Biochemist: The target is an archaeal HTH arsR-type domain-containing protein.

Target: MVQQIILRNLEKPQIKSLEEDLLWFCDSFGFSSGRDTENTANKIIFSLLEKLSNDELSSTEYLAEDLDMKIPRINHHLRNLNDSGLLYRKKRLIYLRGGSLKAAVKEMRKDSERILDELENIAEEIDSMMGLKNR

Starting minibinder: DDDDDASSKAFMDMEITESPSKDGKKRDYKVVLNLSSPDGKFSSRQRRKLFQFAFVMQILLQELPDMSPEDAQKQMALMQALAQAFNRILN

The two are predicted to dock like this:
Amino acid sequence: MVQQIILRNLEKPQIKSLEEDLLWFCDSFGFSSGRDTENTANKIIFSLLEKLSNDELSSTEYLAEDLDMKIPRINHHLRNLNDSGLLYRKKRLIYLRGGSLKAAVKEMRKDSERILDELENIAEEIDSMMGLKNR
Amino acid sequence: DDDDDASSKAFMDMEITESPSKDGKKRDYKVVLNLSSPDGKFSSRQRRKLFQFAFVMQILLQELPDMSPEDAQKQMALMQALAQAFNRILN
């Protein structure tokens, strides 16, 4: 079976609104890939931010009720968001990594730097096998 | 039926396509990353790495329309080489 991420060239929204900014954010990180024609990732993130603005955390059950969606559908998107490094779960509550959207993006940047470090190690191994550092 | 626990060895394939924008003013690019495995299951670690790679690809993808066609072809070849190297660290 296959998991798929689709990335496209992005243009910043021409109309400044929270909804358009969240759509652009989700598209930038591939959260809307595949069959998310109703922008479910956007709705989940907005609901989490709304709760957090009231110093409250959310749960899968709350999201399902708030968004009028079945729990398996919510869990699908939460798994993707968790795998991306944006959020995590602890004791049935959902947390933005680092405590805010900006902080979560900073952590995701650090994760991407680690992937580049690993690829650099492979490049060094190839150089060594090809003798590019010797003679 | 359960969560994404352990999984077998996975493979990632990347496709890059170029098309003109609808008004023909610029080139639009799309990158599709496909993660596959024999049992159709993936670990959280494998999926996390796929997203990390996707973020790097988004950065490189975003530059392509602003490059000359010759330079864009070189960068797409780089992206494909990075995709091949990624398979060595995915598991």

All structures and effects on binding here are computed, not measured.

Binder F51 touches target I5, F31, N80, D83 and S84, while binder Q62 and R88 reach target L10, I122 and E125. How would binding shift with F51→I/Q62→F/R88→P?

Structural biologist: It would likely weaken sharply. No reliable complex emerges. Isoleucine may underfill the site, and proline may disrupt the binder's second helix.

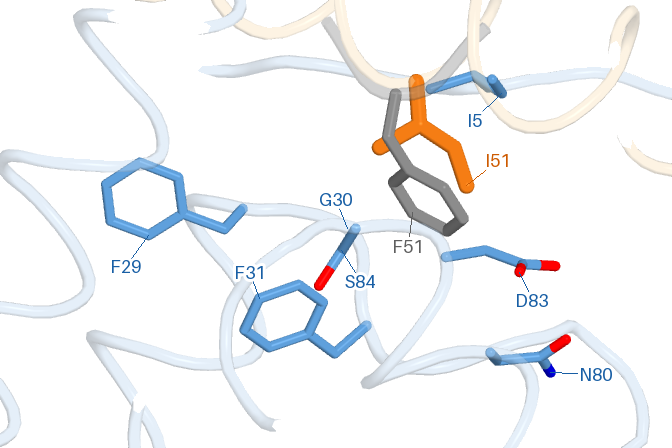
F51→I near target F31 and D83, with the old side chain gray, the new orange and target residues blue. The close-ups each come from a single predicted structure, whose polar contacts are dashed; the text counts only contacts that most of the models share.

Biochemist: Binder R47 and R48 form salt bridges with target D83 and D111; binder A85 grazes target L119. Is R47→I/R48→L/F51→V/A85→L expected to increase affinity?

Structural biologist: No, a large decrease is expected, with no dependable pose. Removing both charges and the aromatic ring plausibly contributes.

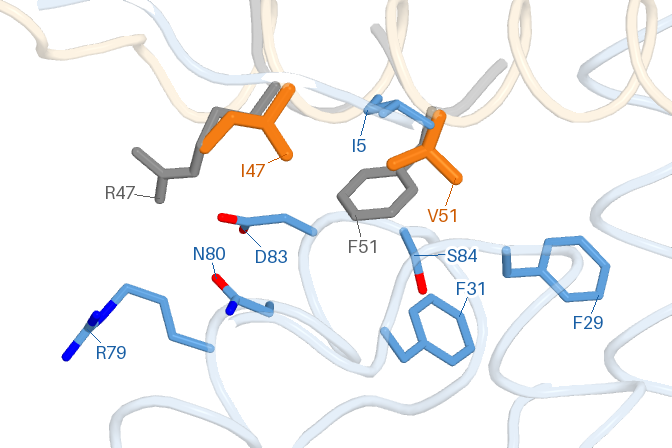
F51→V/R47→I near target F31, R79 and D83.

Biochemist: Binder K30 lies against target I6 and R8, binder V56 meets target L116, and binder A6 has no steady contact. What's the likely effect of A6→G/K30→E/V56→I?

Structural biologist: Likely no real change, so the baseline stays. Glutamate pairs with target R8, and isoleucine keeps the L116 contact, without evident net benefit.

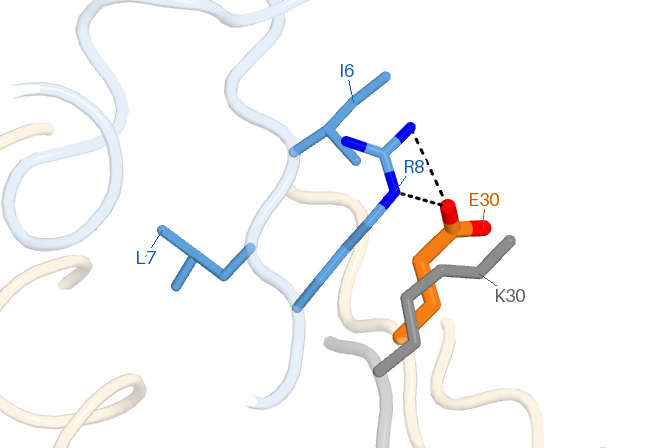
K30→E beside target I6, L7 and R8.

Biochemist: Binder L33, N34, V56 and L61 contact target I5, Q4, L116 and L7, respectively. How do you rate L33→V/N34→D/V56→E/L61→F?

Structural biologist: Very harmful, most likely. The binder's placement becomes uncertain; one possible cost is putting glutamate against hydrophobic target L116.

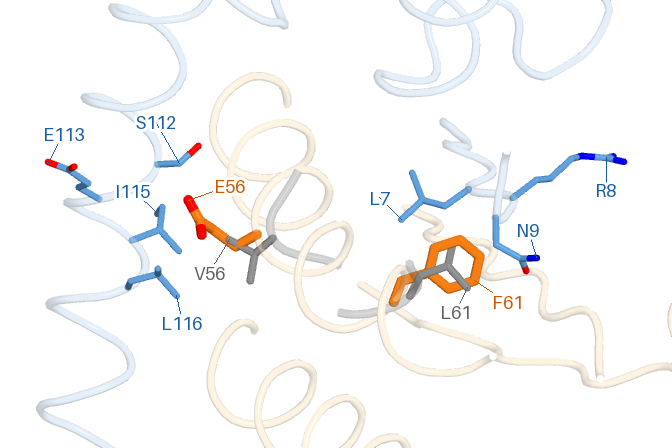
L61→F/V56→E near target L7 and L116.

Biochemist: Binder V31 pairs with target L7, and binder Q52 rests on target D111 and I115. Is V31→E/R47→S/Q52→K worth pursuing?

Structural biologist: Not for binding, which is predicted to be unchanged. The backbone pairing survives, and serine hydrogen-bonds to target D83, perhaps compensating for the lost salt bridge there.

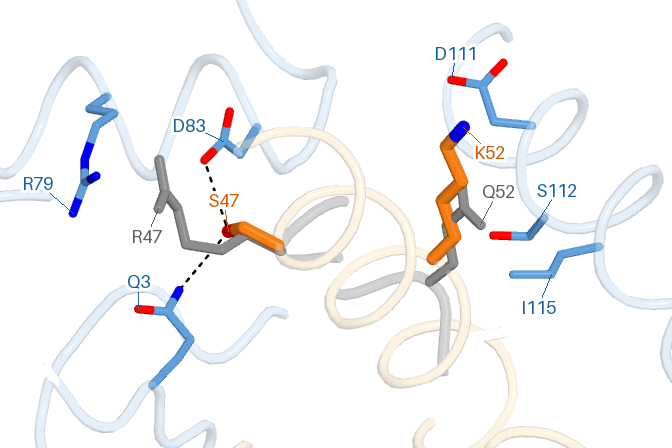
R47→S/Q52→K near target D83, D111 and I115.

Biochemist: Binder A54 sits against target I5. How would binding shift with V31→Y/A54→Y?

Structural biologist: It would likely weaken greatly. There is no trustworthy pose, but tyrosine may be too bulky for alanine's space.

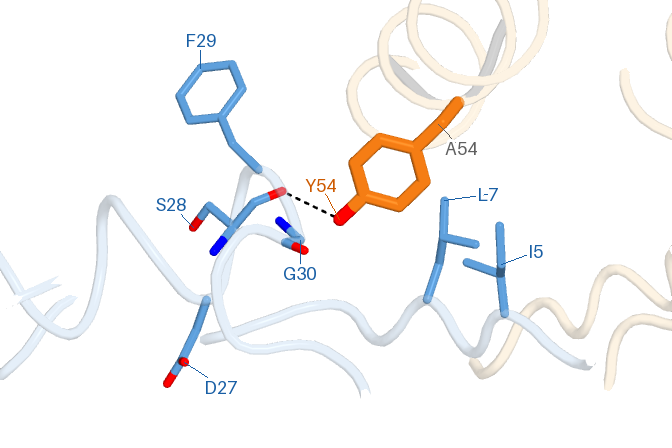
A54→Y near target I5, L7 and F29.

Biochemist: Binder L33, in a strand, bonds to target I5 through its backbone. Is L33→M/Q52→A expected to increase affinity?

Structural biologist: Yes, an increase is expected, and this becomes the baseline. Methionine adds packing against target I5, while alanine touches target D111 and makes a backbone hydrogen bond to S112. Either mutation could improve the fit.

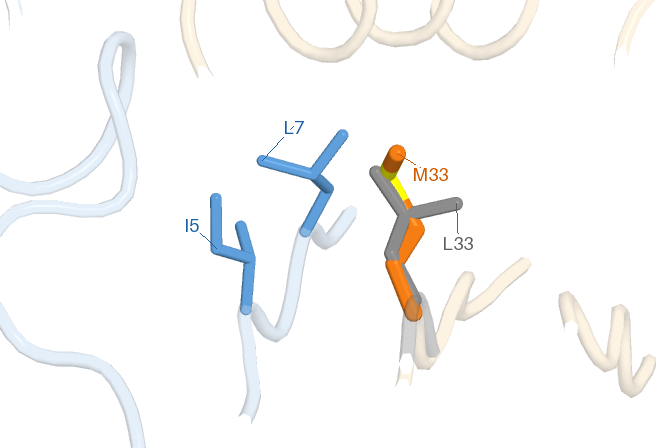
L33→M beside target I5 and L7.

Biochemist: In the binder's first helix, R48 bonds to target N82, D83 and D111, while S44, F55 and P65 reach target D83, F29 and N9. What's the likely effect of S44→K/R48→Y/F55→T/P65→H?

Structural biologist: Likely a large loss. Tyrosine hydrogen-bonds to target D111 and R114, and threonine meets S112 instead of F29. These seem poor replacements for a salt bridge and aromatic packing.

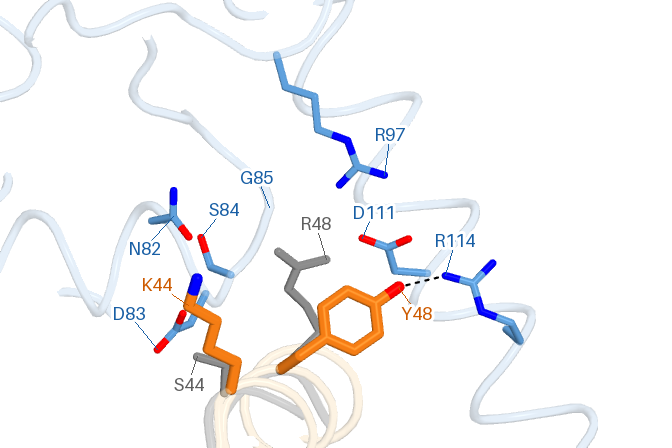
R48→Y/S44→K near target D83, D111 and R114.

Biochemist: Binder R48 and F51 both touch target D83. How do you rate R48→N/F51→S?

Structural biologist: Strongly harmful, most likely. Asparagine keeps only a bond to the target's D83 backbone, and serine touches only S84. Both probably lack the necessary reach.

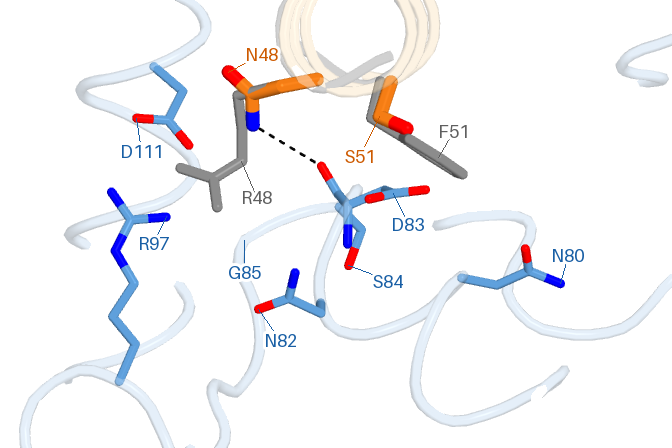
R48→N/F51→S near target D83, S84 and D111.

Biochemist: Binder L50 and F51 lean on target I5, and binder V56 on target L116. Is L50→F/F51→W/V56→I worth pursuing?

Structural biologist: Yes, it is predicted to bind better and becomes the baseline. On the target, phenylalanine adds Q3, tryptophan adds G30, F31 and N80, and isoleucine adds S112 and I115. Together, the larger side chains probably fill the interface better.

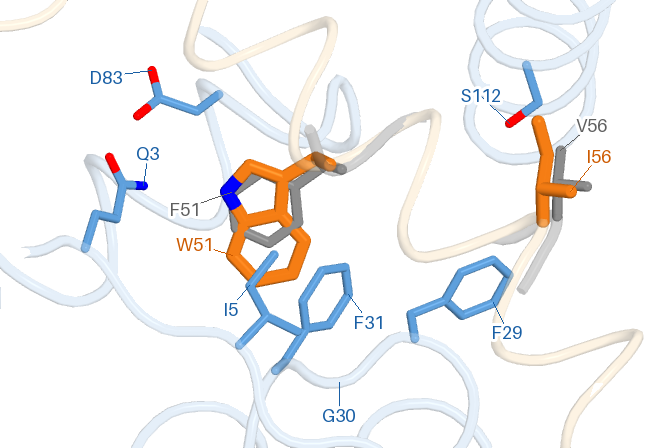
F51→W/V56→I near target G30, F31 and S112.

Biochemist: Binder A54 still faces target I5, and binder L61 contacts target L7, R8 and N9. How would binding shift with A54→I/L61→F?

Structural biologist: It would likely weaken substantially. Both keep their neighbors, but hydrogen bonds to the target backbone at R8, N9 and L10 disappear. Extra bulk may displace that segment.

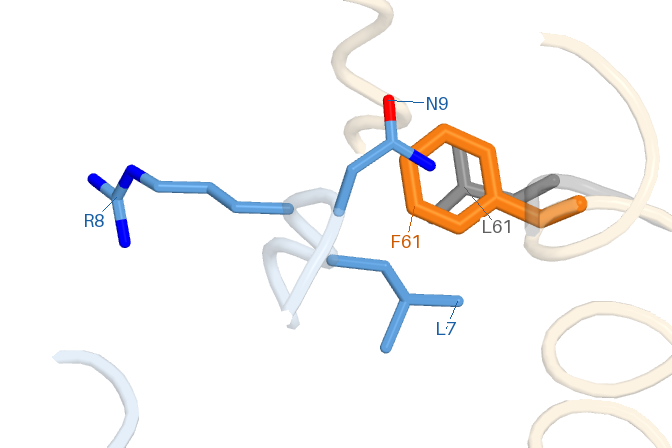
L61→F beside target L7, R8 and N9.

Biochemist: Binder K30 faces the like charge of target R8. Binder N34 contacts target V2 and Q4, binder S36 brushes V2, and binder S7 has no steady partner. Is S7→A/K30→E/N34→T/S36→P expected to increase affinity?

Structural biologist: Yes, an increase is expected, and all four join the baseline. Glutamate forms a salt bridge with target R8, and threonine, which suits strands, keeps the Q4 hydrogen bond. Charge pairing may help, but K30→E also appears in a neutral variant, so credit is uncertain.

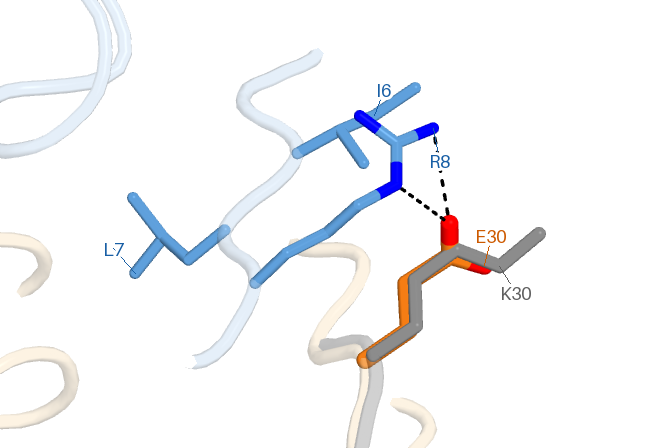
K30→E beside target I6 and R8.

Biochemist: Binder D28 skims target N9, while binder E30 and R47 pair with target R8 and D83. What's the likely effect of D28→G/E30→D/R47→F?

Structural biologist: Likely a loss. The shorter aspartate hardly reaches target R8, and phenylalanine lies against Q3 and D83. Losing both salt bridges may outweigh that packing.

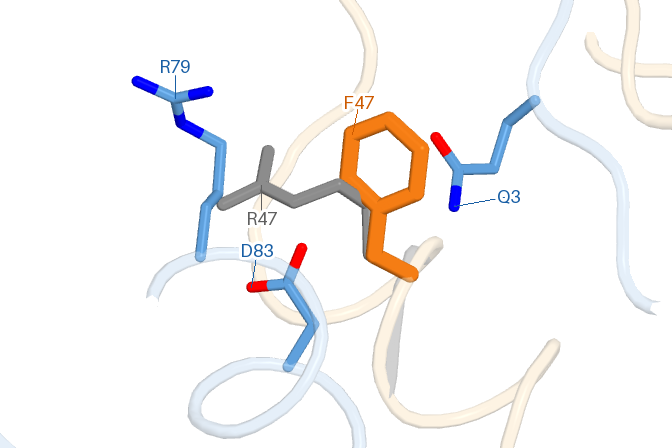
R47→F near target Q3, R79 and D83.

Biochemist: Binder R48, W51, I56 and I89 meet target D111, F31, L116 and L119, among others. How do you rate R48→E/W51→H/I56→Y/I89→W?

Structural biologist: Very harmful, most likely, with no convincing complex. Glutamate may repel target D111, and histidine offers less hydrophobic surface than tryptophan.

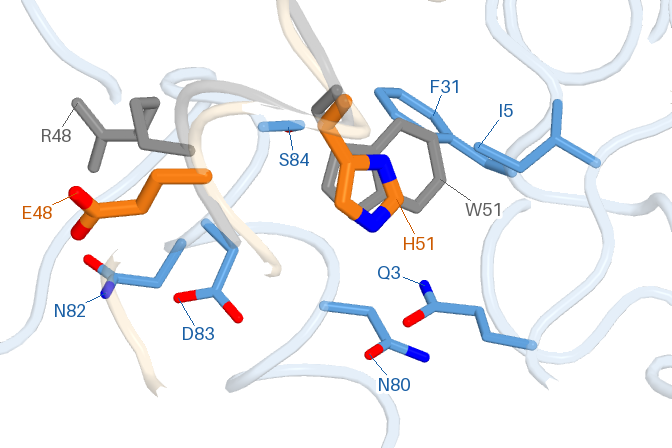
W51→H/R48→E near target F31, N82 and D83.

Biochemist: Binder W51 and A54 share target I5, and binder E30 holds target R8. Is E30→H/W51→K/A54→V worth pursuing?

Structural biologist: No, predicted binding is much worse. Histidine hydrogen-bonds to target R8, and valine adds L7. Lysine bonds to target N80 but gives up I5, G30 and F31, probably a costly trade.

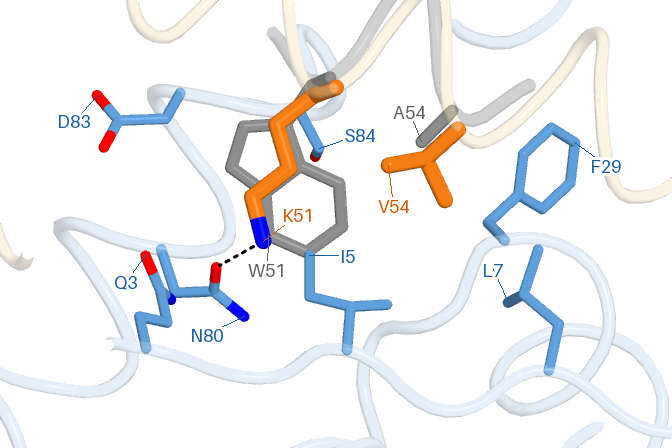
W51→K/A54→V near target I5, L7 and N80.

Biochemist: Binder M33 pairs with target I5, binder F55 nestles against target F29 and M108, and binder A85 is peripheral. How would binding shift with M33→W/F55→M/A85→L?

Structural biologist: It would likely weaken markedly. Tryptophan keeps the backbone bond and leucine remains peripheral, but methionine misses target M108, and binder A54 loses target I5. Poorer packing may be responsible.

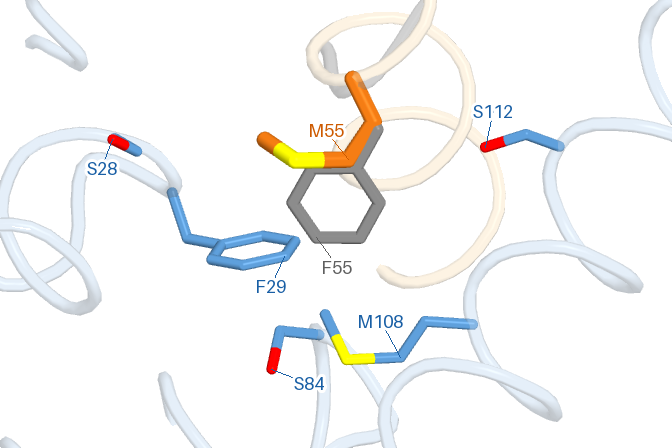
F55→M near target F29 and M108.

Biochemist: Which design is best overall?

Structural biologist: The baseline carrying S7→A/K30→E/L33→M/N34→T/S36→P/L50→F/F51→W/Q52→A/V56→I. Its interface is confidently modelled, and it is predicted to bind far better than the start.

Final binder: DDDDDAASKAFMDMEITESPSKDGKKRDYEVVMTLPSPDGKFSSRQRRKFWAFAFIMQILLQELPDMSPEDAQKQMALMQALAQAFNRILN

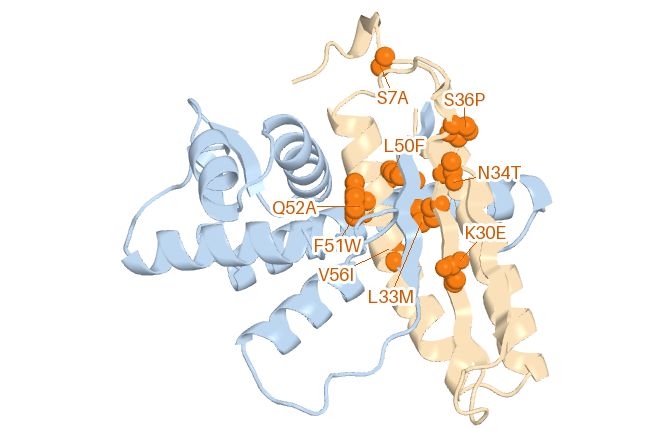
The final complex, with the target pale blue, the binder pale orange and mutated side chains as orange spheres.

Biochemist: What does this target want from a binder?

Structural biologist: The predictions favor a binder strand, residues 29 to 35, pairing backbones with target Q3, I5, L7 and N9. Along it, they favor glutamate at 30 facing target R8, methionine at 33, and a hydrogen-bonding side chain at 34 for target Q4.

In the binder's first helix, they favor aromatics at 50, 51 and 55, covering target I5, F31 and F29, with alanine at 52 and 54, an aliphatic residue at 56, and arginine at 48 for target D111. Binder Q58 and Q62 bond to the target backbone, while binder F86 and I89 cover the hydrophobic patch around target I115.

They disfavor small or polar residues at binder position 51, added bulk at 54 and 61, and replacing R48 or F55. Because every variant combines mutations, these individual preferences remain inferences.